Fitting a minibinder to the strands and loops of a cupin

How does a helical protein grip a surface with so few large hydrophobic side chains? This site, on a ChrR-like cupin domain-containing protein from Bacteria candidate phyla, mixed prolines, glycines and alanines with arginines and acidic residues. A binder had to cover the nonpolar patches without leaving charges or backbone groups stranded away from water. All structures and binding effects described here were computed, and none was measured.

Target sequence: MTTPVSLYVDAAARPWQERRPGVHWKVLWEEGDFKAVLMRYAPGATIPRHRHLGDEQIFVLDGSVTDDTGTCTSGNYARRPPGCIHSVTSRDGALVLAIMSGRTEPC

Starting binder, 64 residues: GAEAFLRMYREKHPVSEEEFRAVAALFRRYVARMHALDPGQEYSPPTYRIMYEFARRRYLEARR

Predicted structure:
């Protein structure tokens, strides 16, 4: 048995993966159903309407993201509770830390 | 890359020199913003298209 220790991740060493046109991410940490990812939106990028089956918390590091109910700008936080339905756009691009569980499904 | 995308786009889509010059300039700024986070990254043609079409929308909006 080992004592739990902190996990430190060199984000620059993790690869960007294109999830869809204009949206890339890199996985910082993943365990079971939970993930921490950096998401990058190109200016004008959109994630189509979807339902969150789990919880998602975001912190915007640069730029902004917008859905039907509001805009989250740099330095700010938003939460997508289970059952949340939305589409997400970024007019000027964004870098976002996302902590999430579960899946999303198209709707 | 970005310049290859611009050449291909222009060959396939009629656009005035004035519009192309202005939109391409904004497009290059968008690509540069992306590169600030990941220098030298190449993007898929659909990713470049999103940025170009968004730049074009903003160009047209500014001329109303």
């Amino acid at each position: 048995m080992t004592t739990p220790v902190s996990l430190y991740v060199d984000a620059a060493a993790r690869p960007w993966q294109e999830r869809r046109p204009g949206v890339h991410w890199k996985v910082l940490w993943e365990e079971g159903d939970f993930k921490a990812v950096l998401m990058r939106y190109a200016p004008g990028a959109t994630i189509p309407r979807h339902r969150h089956l789990g919880d998602e918390q975001i912190f915007v590091l640069d730029g902004s993201v917008t859905d039907d109910t509001g805009t989250c700008t740099s330095g700010n936080y938003a939460r997508r509770p289970p059952g949340c339905i939305h589409s997400v756009t970024s007019r000027d691009g964004a870098l976002v830390l996302a902590i999430m569980s579960g899946r999303t499904e198209p709707c | 890359g970005a310049e290859a995308f611009l050449r291909m786009y222009r060959e396939k889509h009629p656009v005035s020199e004035e519009e192309f010059r202005a939109v391409a300039a904004l497009f290059r700024r968008y690509v540069a913003r992306m590169h600030a986070l990941d220098p030298g990254q190449e993007y898929s043609p659909p990713t470049y298209r999103i940025m170009y079409e968004f730049a074009r929308r903003r160009y047209l909006e500014a001329r109303r």

The binder faced the site with its second and third helices and the loop between them. Each variant carried substitutions in the binder and was compared with the parent sequence, the best design up to that point.

1. Y43V replaced a loop tyrosine that lay against target H24. The variant was predicted to bind more weakly, and it could not be placed on the target with confidence. A short, branched valine may have supported the loop less well than the ring had.

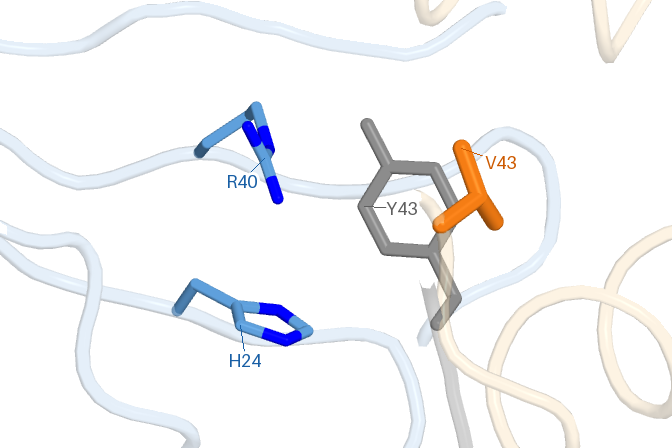
Y43V near target H24 and R40, with the old side chain gray, the new one orange and target residues blue. In every panel, a dashed line is a polar contact in that particular model; the text counts only contacts that most of the models share.

2. F20T and M34F came together in helix 2. F20 had no persistent target contact, whereas M34 rested on target R40, A42 and P43. Predicted affinity was lower, with no reliable pose. A rigid ring may have fitted poorly where methionine could bend, though losing F20 might also have loosened the binder's fold.

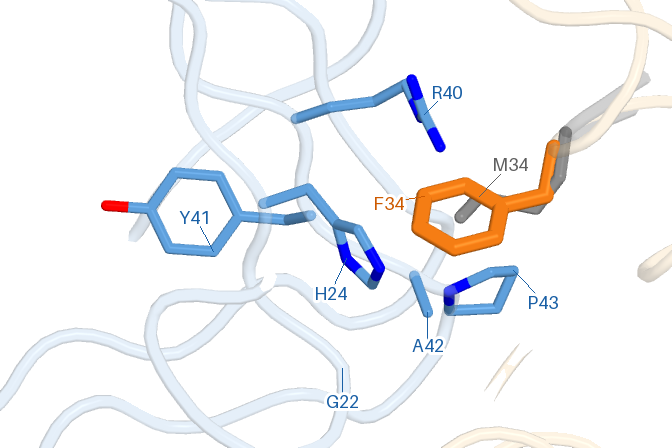
M34F among target R40, Y41, A42 and P43.

3. P46N changed a helix 3 proline that touched target P21. The result was a poorer predicted binder. Asparagine still reached that residue, and binder R33 gained a hydrogen bond to the backbone of target G93, so the contacts did not explain the decline. Proline's rigidity may have helped.

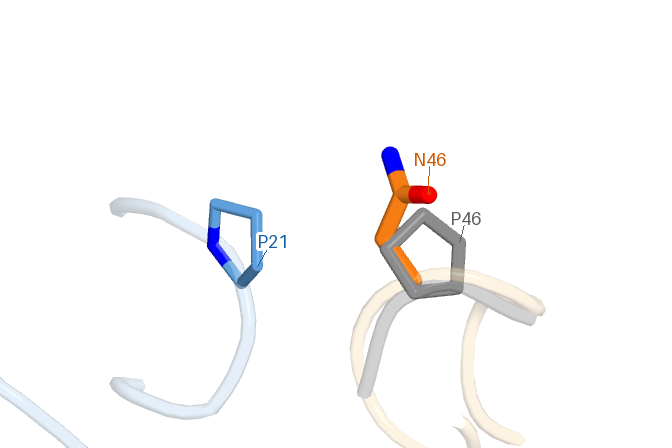
P46N beside target P21.

4. M34H and L37Q altered the methionine over target R40, A42 and P43 and the leucine against target R40 and L95. This pair was predicted to bind more weakly, and its placement was uncertain. Both substitutions made a nonpolar helix face more polar, a plausible cost that could not be assigned to either alone.

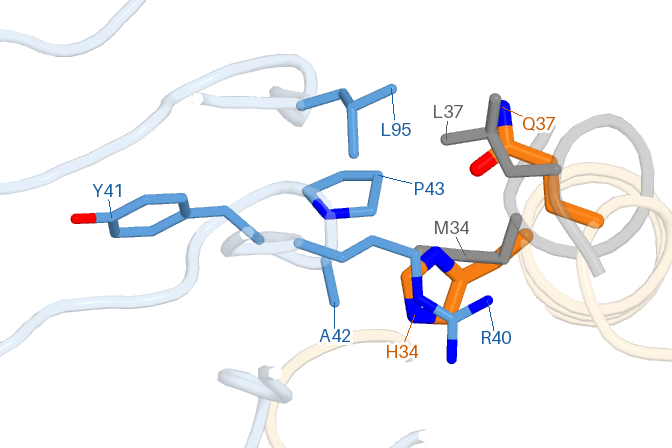
M34H and L37Q near target R40, A42, P43 and L95.

5. D38F replaced a loop aspartate that lay against target W16, hydrogen-bonded to it and formed a salt bridge with target R40. Predicted affinity was far lower, and no dependable pose emerged. The charge pair was necessarily gone, but the likelier trouble was a bulky ring where the loop ran close to the target.

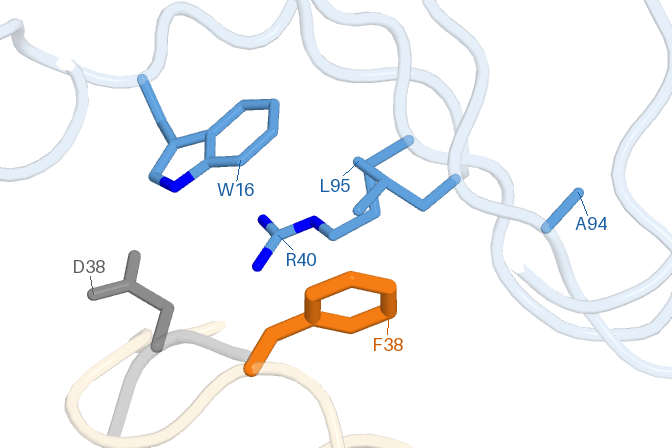
D38F near target W16, R40, A94 and L95.

6. Y30K and R33K put two lysines into helix 2, where Y30 had covered target P43 and R33 had hydrogen-bonded to the backbone of target D92. The variant was a much poorer predicted binder, without a trustworthy pose. Lysine offers neither a flat ring nor arginine's spread of hydrogen-bond donors, and either loss could have mattered.

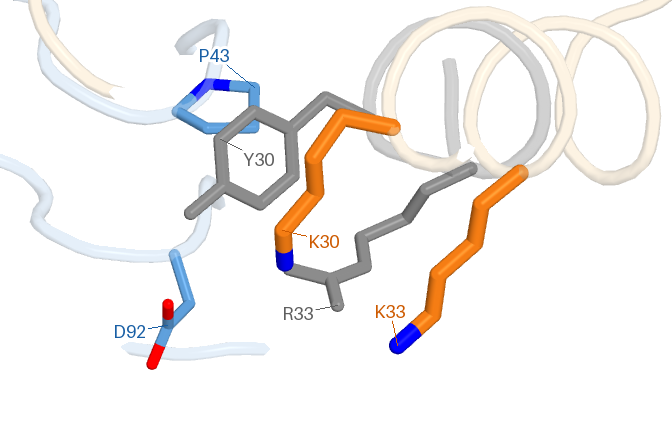
Y30K and R33K with target P43 and D92.

7. R33N and M34D changed the arginine bonded to the backbone of target D92 and the methionine lying across target R40, A42 and P43. This combination was predicted to bind far more weakly, and its position remained unresolved. Asparagine may have been too short, and aspartate costly to bury, but their effects were not separated.

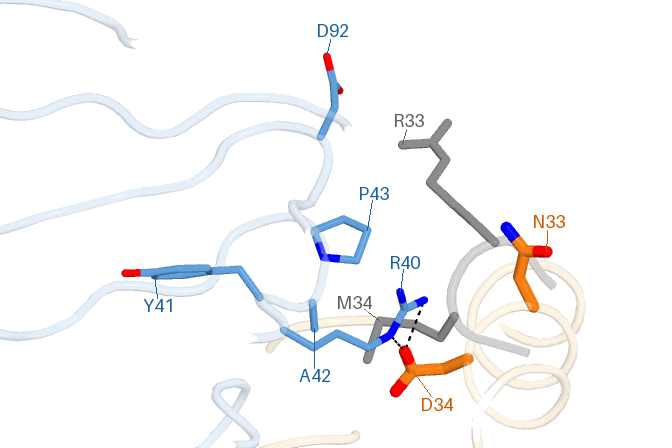
R33N and M34D near target R40, A42, P43 and D92.

8. L37M exchanged the leucine touching target R40 and L95 for methionine. Predicted affinity was essentially unchanged, and the parent sequence stayed. Methionine kept both neighbours and added target A94; binder R33 gained a bond to the backbone of target G93, while binder Y43 left target H24. Either flexible or branched nonpolar chains apparently suited position 37, and the tyrosine's contact seemed dispensable.

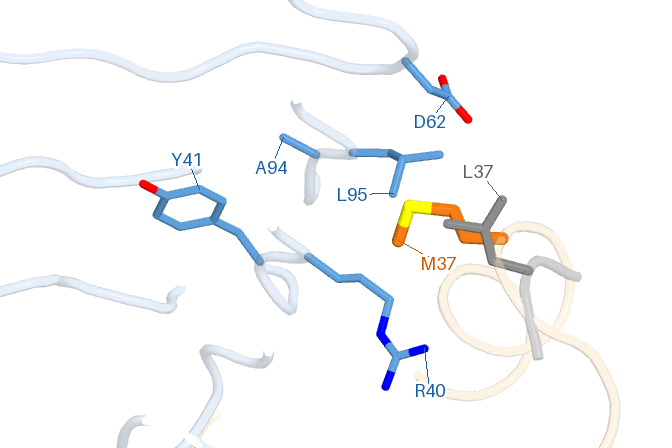
L37M among target R40, A94 and L95.

9. S44R and T47W enlarged two small polar residues. S44 had hydrogen-bonded to target E18, and T47 had sat against target G22, bonding to its backbone. Predicted affinity was much lower, with no convincing pose. Arginine might in principle have paired with the glutamate, but one or both large side chains probably crowded this close approach.

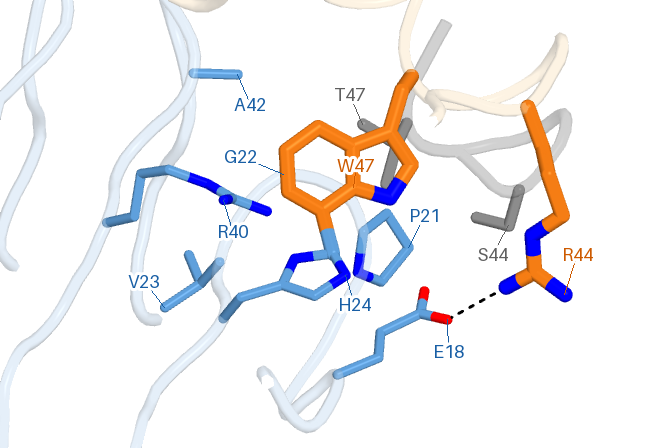
S44R and T47W near target E18, P21, G22 and H24.

10. I50V removed one carbon from a helix 3 residue that met target P21 and G44. The variant was predicted to bind more tightly and became the parent sequence. Valine retained both contacts and also touched target A45. Being smaller but still nonpolar, it may have let the helix settle closer.

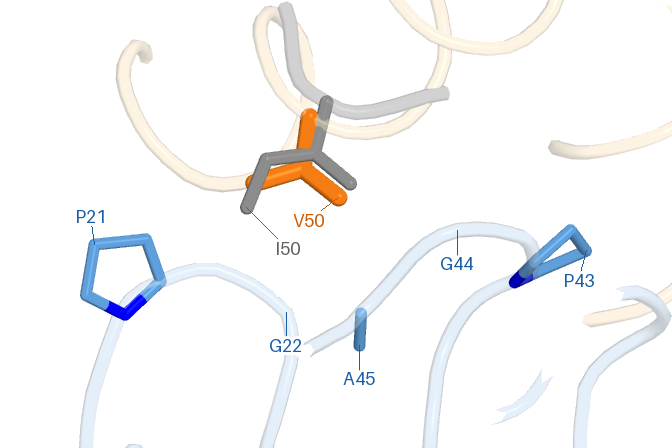
I50V against target P21, G44 and A45.

11. V50S shrank that position again, replacing the valine nestled among target P21, G44 and A45. This was a far poorer predicted binder, and no pose could be trusted. Serine probably left the patch underfilled and brought in a hydroxyl without a partner. Position 50 seemed to need nonpolar character as well as modest size.

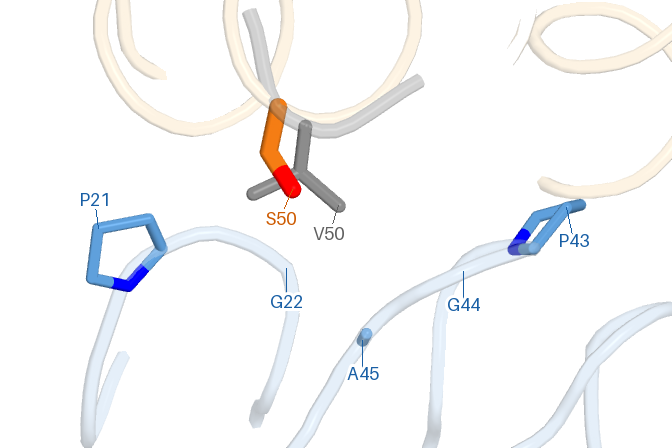
V50S near target P21, G44 and A45.

12. Y30F took the hydroxyl off the ring covering target P43. The variant was predicted to bind about as tightly as the parent sequence and was not carried forward. Phenylalanine made the same contact, suggesting that the ring did the work; aromatic faces often pair well with proline.

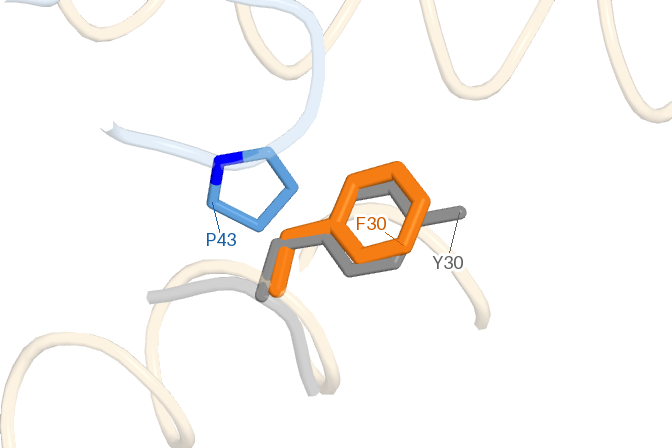
Y30F beside target P43.

13. F54H swapped a helix 3 ring that lay against target P43, G44 and R91. Predicted affinity was higher, and the substitution joined the parent sequence. Histidine preserved those contacts and added a hydrogen bond to the backbone of target R91. The gain plausibly came from a ring that could both cover the surface and satisfy a polar group.

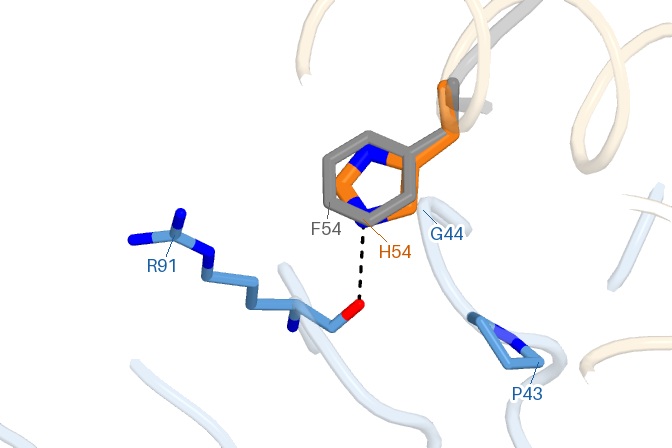
F54H with target P43, G44 and R91.

14. R33A and R58Y removed two arginines. By now R33 formed a salt bridge with target D62, touched target D92 and bonded to the backbones of target D92 and G93. R58 paired with target D92, though near the like charge of target R91. The variant was predicted to bind more weakly. Alanine made no lasting contact, and tyrosine only grazed target R91. The lost salt bridges and hydrogen bonds probably outweighed any relief of repulsion, with each substitution's share unknown.

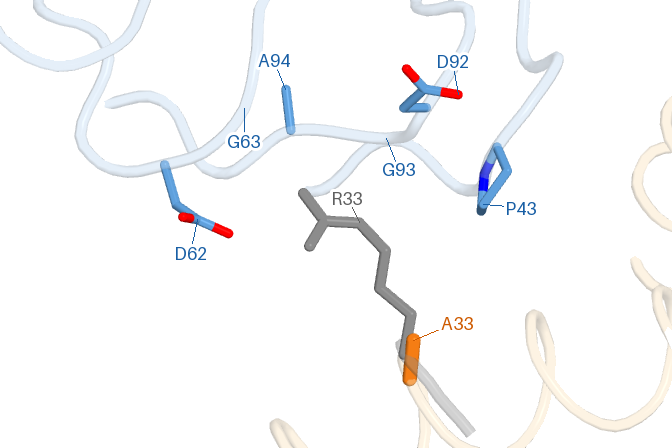
R33A near target D62, D92 and G93.

15. Q41G and E42Q changed two loop residues, neither in regular contact with the target. The pair gave a better predicted binder and entered the parent sequence. The new residues also stayed clear of the target, but the backbone of binder L37 gained a hydrogen bond to target W16. Added flexibility or the removed charge may have let the loop readjust.

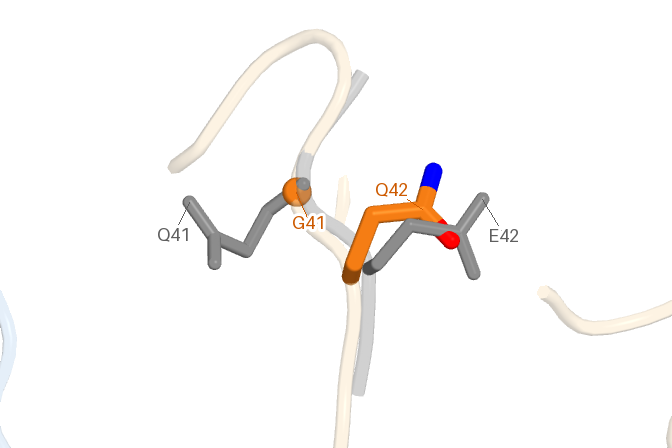
Q41G and E42Q, with no target residue close enough to be drawn.

16. D38G removed the side chain that touched target W16 and formed a salt bridge with target R40. The variant was predicted to bind more tightly and was kept. Glycine's backbone hydrogen-bonded to both residues. Binder L37 gave up target W16 and L95 for target D62 and G93, and binder R33 shifted its packing from target D92 to P43. Considered alongside D38F, this suggested that room for the backbone mattered more than the charge pair.

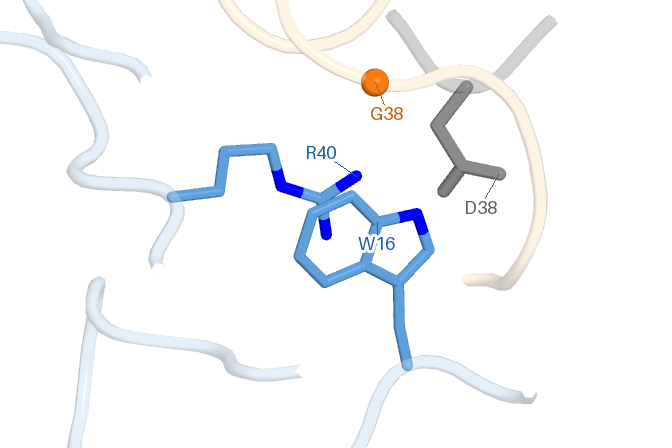
D38G near target W16 and R40, with the old binder laid onto the new pose.

That variant was the best overall, combining D38G, Q41G, E42Q, I50V and F54H. It was predicted to bind far more tightly than the starting design, with a confidently modelled interface.

Final binder: GAEAFLRMYREKHPVSEEEFRAVAALFRRYVARMHALGPGGQYSPPTYRVMYEHARRRYLEARR

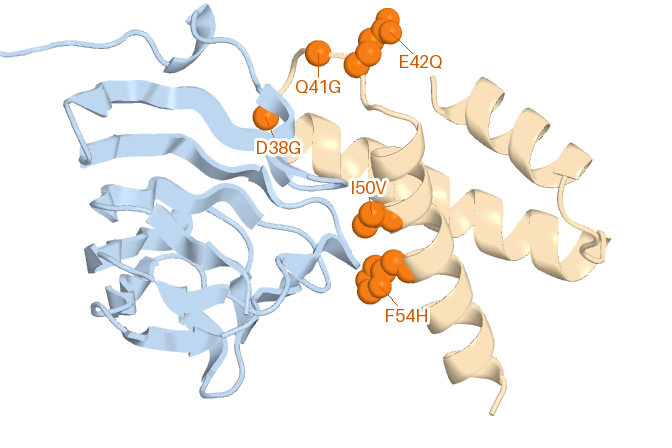
The final complex, with the target pale blue, the binder pale orange and side chains that differ from the start as orange spheres.

What did this target want? The predictions favored nonpolar cover over target P21 and A42 to A45: an aromatic ring at binder position 30, methionine at 34, proline at 46, valine at 50 and the untested M51. Leucine or methionine suited binder position 37, beside target R40.

Around that centre, they favored well-placed polar partners: binder H54 for the backbone of target R91, binder R33 and R58 for target D62 and D92, and small hydroxyl residues at binder 44 and 47 for target E18 and G22. In the binder's loop, they favored tyrosine over valine at 43, G41 together with Q42, and glycine at 38, which presented backbone to target W16 and R40.

The predictions argued against bulk at binder position 38 and serine at 50. More tentatively, since those substitutions came in pairs, they also disfavored large residues at 44 and 47, polar ones at 30, 34 and 37, and removing the two arginines.